# Mutating a minibinder against PurS

The target was the phosphoribosylformylglycinamidine synthase subunit PurS from Lactobacillaceae.

Target sequence: MALAKVYVNYKKSILNPEAEAVHKALKRLGYGDIEDVKLGKYFELTIADGKSKAEIDKEINEICDKLLANYNMENYHYEIVETEAAQ

Starting binder: SRHEENFRPMREELADPDIPPWELRELARFARLYLRYYGPEFSPAFRREFERFVRRAEARAAQ

Co-folded model of the target and the binder:
Amino acid sequence: MALAKVYVNYKKSILNPEAEAVHKALKRLGYGDIEDVKLGKYFELTIADGKSKAEIDKEINEICDKLLANYNMENYHYEIVETEAAQ
Amino acid sequence: SRHEENFRPMREELADPDIPPWELRELARFARLYLRYYGPEFSPAFRREFERFVRRAEARAAQ
């Protein structure tokens, strides 16, 4: 079995009001040394055996493009990790 | 302005007729929070335009 760890973040140009709210809360709580907060989405996709690495890459990119990441506002990165079944 | 730059990709996202429902809800929520947090910095004209956008996004997300 394989595991895809998918990281979705806003593009650098996008102001994220939720992250800013967290940042302001940190300052109010006394953590003024925290200069920036990034807030994104994380997905773990468990992938059944039977596909090549190339087929898995294509599938994960399609899922991210169609569903997990907002094309106009977000970027994604993923890594594929083989699980115990592959050892 | 920075807000006008940020508004363009939001409009492009909502213009997609095939936007998945959960992304549409995410966009509507994001835009409402954006207005709440950054709205005091908007010009009156931009604020009116952005408010209309938020209402459209929320209406579509409710369908």

All structures and binding effects here were computed, not measured.

## Round 1: Arg2Trp/Arg29Tyr

Predicted affinity for Arg2Trp/Arg29Tyr was far below that of the starting baseline. Binder Arg2, in helix 1, had hydrogen-bonded to the target's Ser13 backbone, and Arg29, in helix 2, had formed a salt bridge with target Glu18. No reliable pose emerged. Losing that charge pair may have mattered, but neither mutation was isolated.

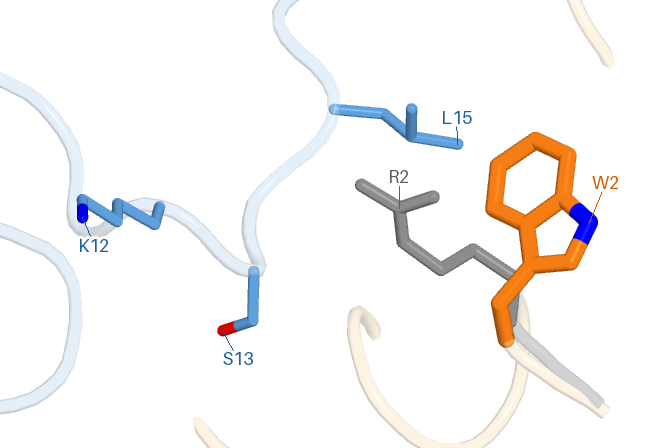
Arg2Trp overlaid on the baseline pose, with the old side chain gray, the new one orange, and target Lys12, Ser13 and Leu15 blue. Only one of the repeated predictions is pictured each time, with dashes for its possible hydrogen bonds; only those that persist from model to model count as bonds in the text.

## Round 2: Glu12Leu/Tyr34Glu

The modelled interaction suffered badly with Glu12Leu/Tyr34Glu. Binder Glu12 had only grazed target Asn72, while Tyr34 had rested against target Pro17. The variant could not be placed confidently, perhaps because a carboxylate suits that nonpolar ring poorly, though either mutation could have contributed.

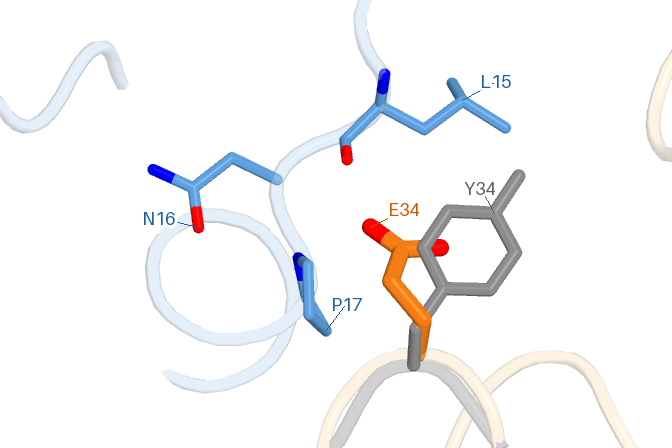
Tyr34Glu overlaid on the baseline pose beside target Leu15, Asn16 and Pro17.

## Round 3: Asn6Phe

Asn6Phe was predicted to be strongly affinity-reducing. From helix 1, the binder's asparagine had hydrogen-bonded to the backbone of target Ser13 and Leu15 and leaned on Ile14. A phenyl ring cannot make those bonds, which may explain why no convincing complex formed.

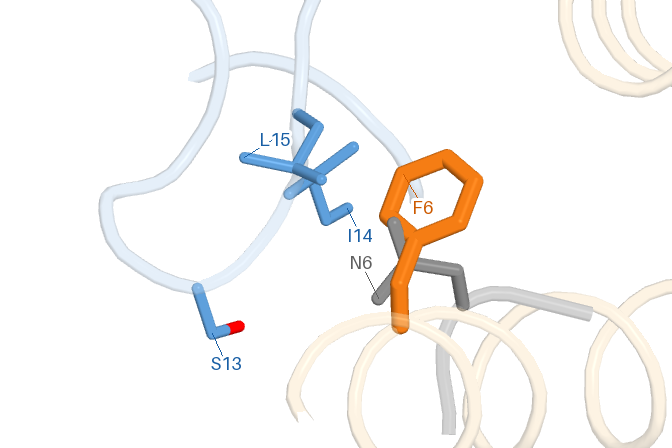
Asn6Phe beside target Ser13, Ile14 and Leu15.

## Round 4: Leu27Glu

Leu27Glu had much lower computed affinity than the baseline. The leucine had just brushed target Met73, and glutamate made no stable contact. Binder Trp22 also lost its bond to the target's Leu67 backbone and its contact with Leu68, while binder Phe30 left target Ile14. Possibly the leucine had helped position helix 2.

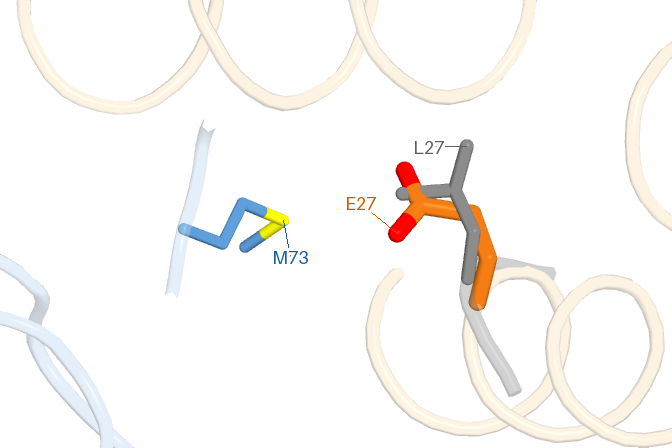
Leu27Glu near target Met73.

## Round 5: Tyr37Phe

The predicted interaction was essentially unaffected by Tyr37Phe, so the baseline stayed. Tyrosine had touched target Pro17; phenylalanine also reached Glu20, Ala21 and Lys24 in the same target helix. The hydroxyl seemed dispensable, and the wider contact brought no clear gain.

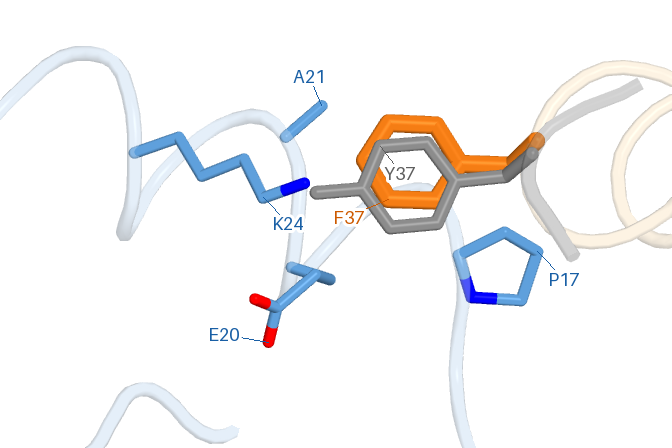
Tyr37Phe with target Pro17, Glu20, Ala21 and Lys24.

## Round 6: Asn6Met

Asn6Met came out as sharply affinity-reducing in the prediction, with no trustworthy pose. Methionine is flexible but lacks the amide that had bonded to the target's Ser13 and Leu15 backbone, suggesting that phenylalanine's problem went beyond its rigid ring.

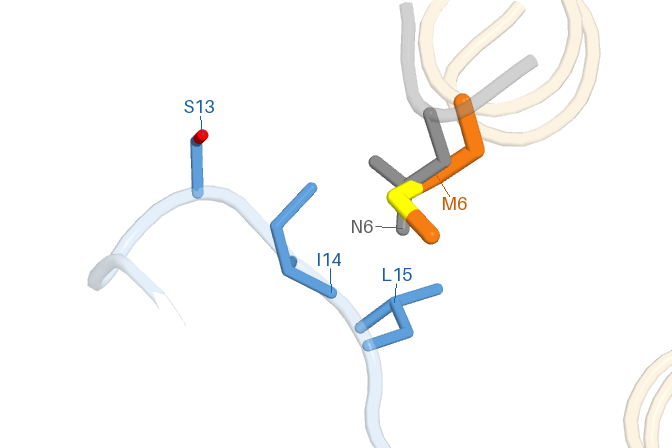
Asn6Met beside target Ser13, Ile14 and Leu15.

## Round 7: Leu33Glu/Tyr38Arg

Expected affinity fell far below the baseline with Leu33Glu/Tyr38Arg. In helix 2, binder Leu33 had contacted target Pro17 and Glu18, and Tyr38 had covered target Leu15 and Pro17. The variant had no dependable pose. Repulsion from Glu18 or charge on a nonpolar patch could have been responsible.

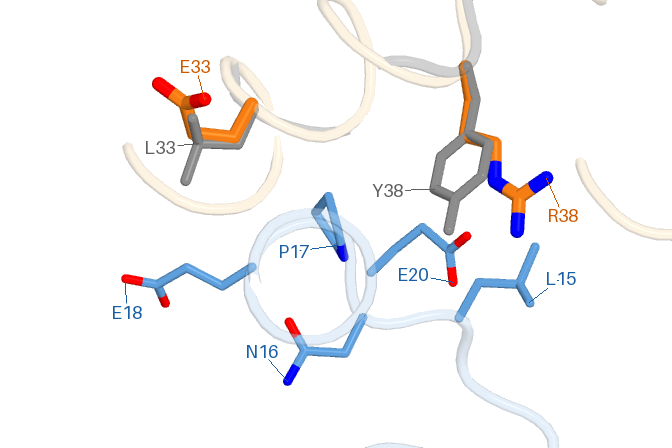
Leu33Glu/Tyr38Arg overlaid on the baseline pose near target Leu15, Pro17, Glu18 and Glu20.

## Round 8: Tyr38Phe

Modelled binding suffered with Tyr38Phe. The ring retained its contacts with target Leu15 and Pro17 and added Glu20, so the contacts did not explain the cost of removing the hydroxyl.

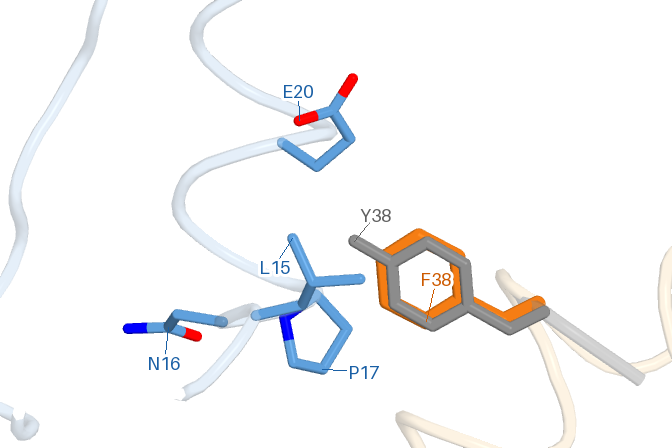
Tyr38Phe with target Leu15, Asn16, Pro17 and Glu20.

## Round 9: Asn6Tyr

Asn6Tyr was computed to be heavily affinity-reducing and gave no credible complex. Tyrosine can hydrogen-bond, but its hydroxyl probably lies too far out to replace the short amide against the target's Ser13 and Leu15 backbone.

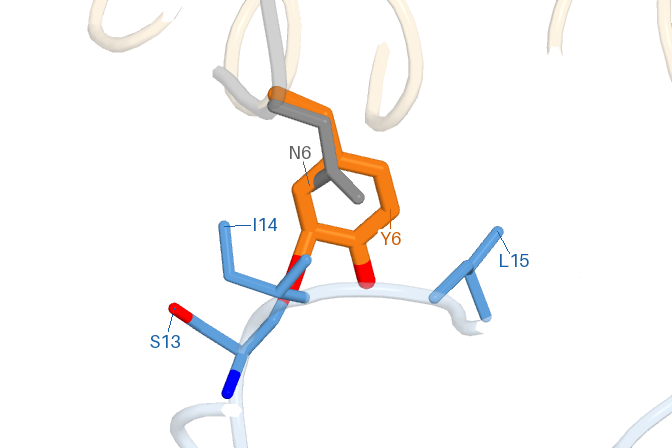
Asn6Tyr beside target Ser13, Ile14 and Leu15.

## Round 10: Glu13Leu/Pro20Glu

Glu13Leu/Pro20Glu had far lower predicted affinity than the baseline, still the starting design. Binder residue 13 stayed against target Asn70 but lost its hydrogen bond to Asn72. In the binder's loop, Pro20 had contacted target Leu67, whereas glutamate found no steady partner. Binder Trp22 also lost target Lys41 and its bond to the Leu67 backbone.

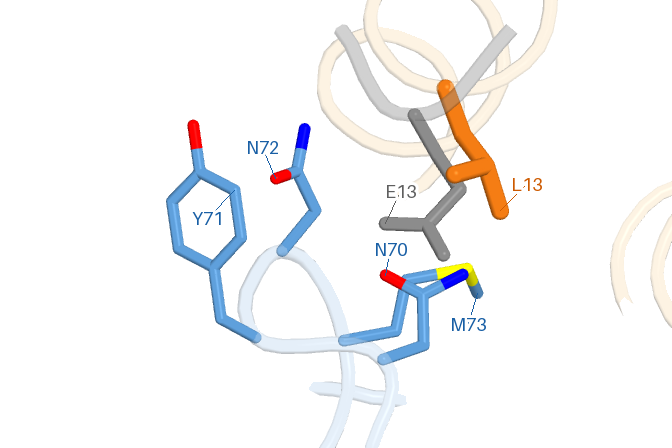
Glu13Leu with target Asn70, Tyr71, Asn72 and Met73.

## Round 11: Pro9Ala/Glu13Leu

The modelled interaction benefited from Pro9Ala/Glu13Leu, which became the baseline. Binder Pro9 had rested on target Asn72, and Ala9 made a backbone hydrogen bond to it. Leu13 gave up glutamate's Asn72 bond but packed against target Asn70 and Tyr71, while binder Arg2 gained a bond to the target's Lys12 backbone.

Removing a proline may have relaxed helix 1, though neither mutation was tested alone. Leu13 was tolerated here, which cast suspicion on Pro20Glu in the previous round.

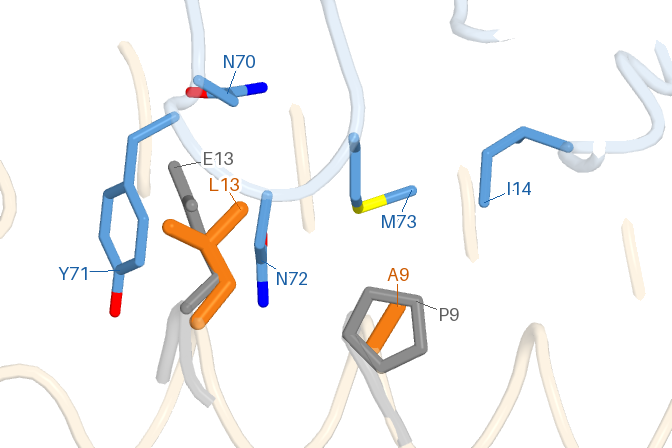
Pro9Ala/Glu13Leu with target Ile14 and Asn70 through Met73.

## Round 12: Trp22Glu

Trp22Glu was predicted to be roughly affinity-neutral and was not kept. Early in helix 2, tryptophan had touched target Phe43, Leu67 and Leu68 and bonded to the Leu67 backbone. Glutamate retained only the Leu67 packing, so the large ring apparently contributed less than its contacts suggested.

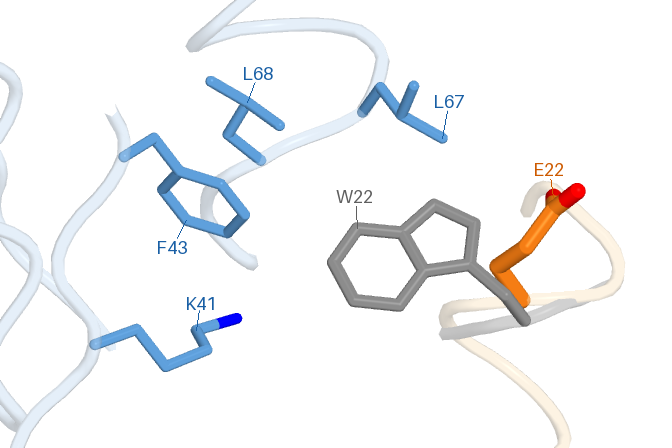
Trp22Glu with target Lys41, Phe43, Leu67 and Leu68.

## Round 13: Met10Val

Computed affinity for Met10Val was lower than the baseline's. Both side chains touched target Met73, but other contacts shifted: binder Glu12 and Leu13 gained some, while Trp22 lost target Leu68 and Tyr37 lost target Pro17. Short, branched valine may have changed how helix 1 sat.

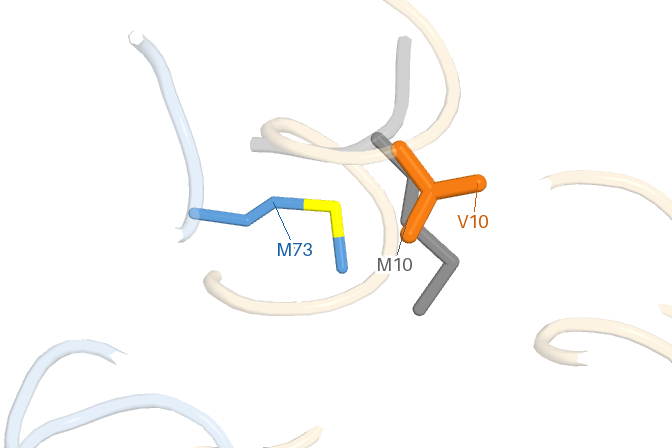
Met10Val beside target Met73.

## Round 14: Tyr37Glu

Predicted binding improved with Tyr37Glu, and it was carried forward. Tyrosine had lain against target Pro17 and Ala21; glutamate kept Pro17 and formed a salt bridge with target Lys24. Phenylalanine had reached that lysine on an earlier baseline without benefit, so the charge pairing probably made the difference.

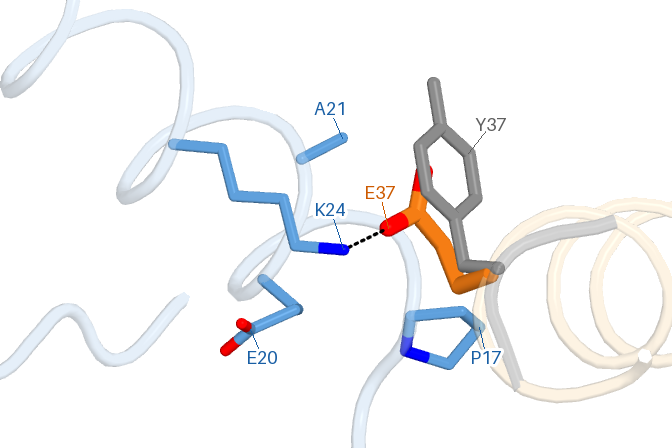
Tyr37Glu with target Pro17, Glu20, Ala21 and Lys24.

## Round 15: Glu23Asn

Glu23Asn was affinity-enhancing in the model and joined the baseline. Glutamate had simply touched target Asn70. Asparagine hydrogen-bonded to it and to the target's Leu67 backbone, and also packed against Leu67. An amide can donate hydrogen bonds as well as accept them, which likely suited this site. Elsewhere, binder Glu12 gained a bond to target Asn72, while Trp22 lost its Leu67 bond and Phe30 left target Ile14.

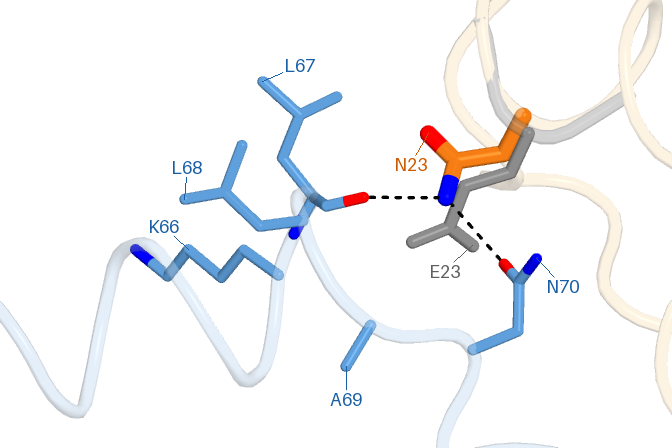
Glu23Asn with target Lys66 through Asn70.

## Round 16: Tyr38Met

Tyr38Met had lower expected affinity than the baseline. Like phenylalanine, methionine kept target Leu15 and Pro17 and added Glu20. Hydrophobicity alone seemed insufficient, although the contacts did not show why tyrosine was preferred.

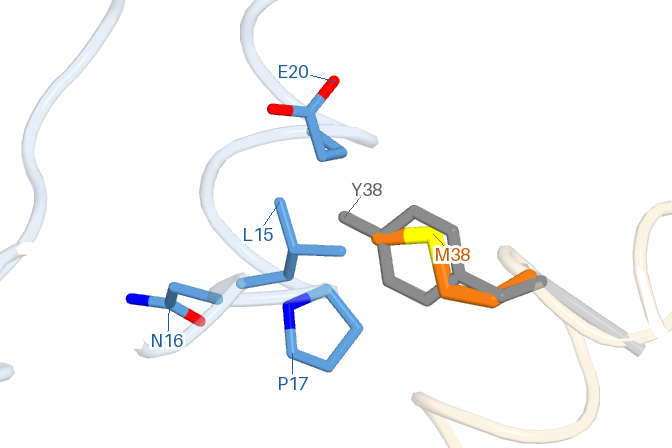
Tyr38Met with target Leu15, Asn16, Pro17 and Glu20.

## Round 17: Arg2Met

The computed interaction was about the same with Arg2Met, which was not adopted. Methionine preserved the contact with target Leu15 but lost arginine's bonds to the Lys12 and Ser13 backbone, suggesting that those bonds added little.

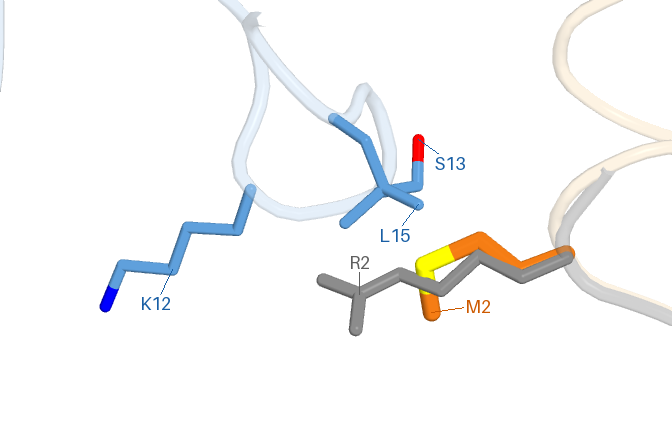
Arg2Met with target Lys12, Ser13 and Leu15.

## Round 18: Asn23Asp

Asn23Asp was predicted to be affinity-reducing. Aspartate lost the hydrogen bonds to target Leu67 and Asn70 and scarcely reached either. Binder Glu12, Leu13 and Pro20 also lost contacts, though Phe30 regained target Ile14. With both acids faring worse than asparagine, the neutral donor group seemed to matter more than length.

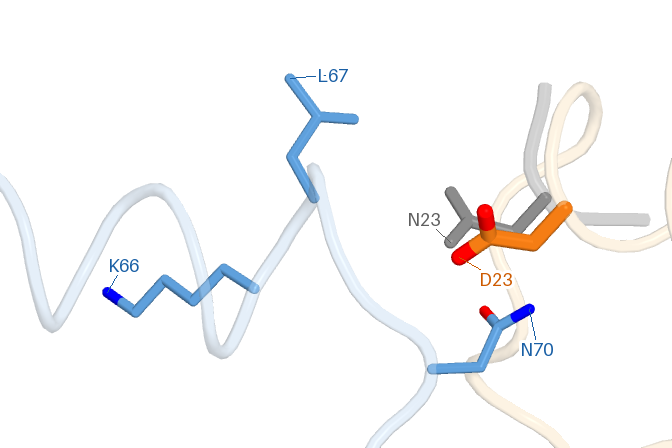
Asn23Asp with target Lys66, Leu67 and Asn70.

## The resulting design

The best design was Pro9Ala/Glu13Leu/Glu23Asn/Tyr37Glu, with a confidently modelled interface and far better predicted binding than the start.

Final binder: SRHEENFRAMRELLADPDIPPWNLRELARFARLYLREYGPEFSPAFRREFERFVRRAEARAAQ

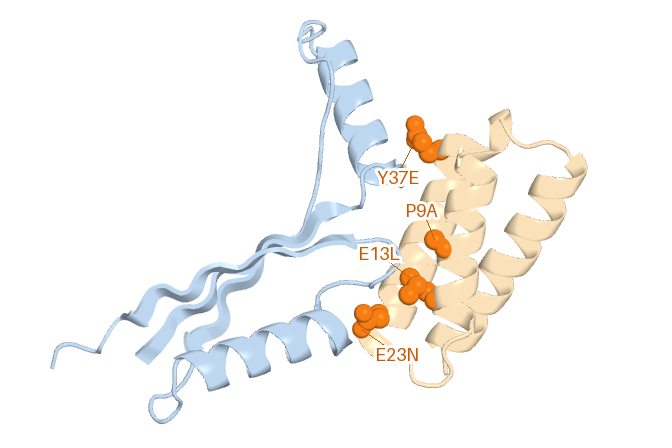
The final complex, with the target pale blue, the binder pale orange and the mutated side chains as orange spheres.

## What this target wants from a binder

The predictions favored short amides where the binder met target backbone: Asn6 against Ser13 and Leu15, and Asn23 against Leu67. Around target Leu15, Pro17 and Met73, the best design retained nonpolar and aromatic cover from binder Met10, Phe30, Leu33, Tyr34 and Tyr38, though only Met10 and Tyr38 were tested singly.

The models also favored binder Ala9 with Leu13, and an acid at 37 facing target Lys24. Binder Arg29 kept its pairing with target Glu18, while positions 2 and 22 each tolerated a replacement.

On these predictions, the binder changes to avoid were large side chains at 6, valine at 10, acids at 23 or 27, and replacing Tyr38. Acids at 20, 33 and 34 also looked risky, but that evidence came only from paired mutations.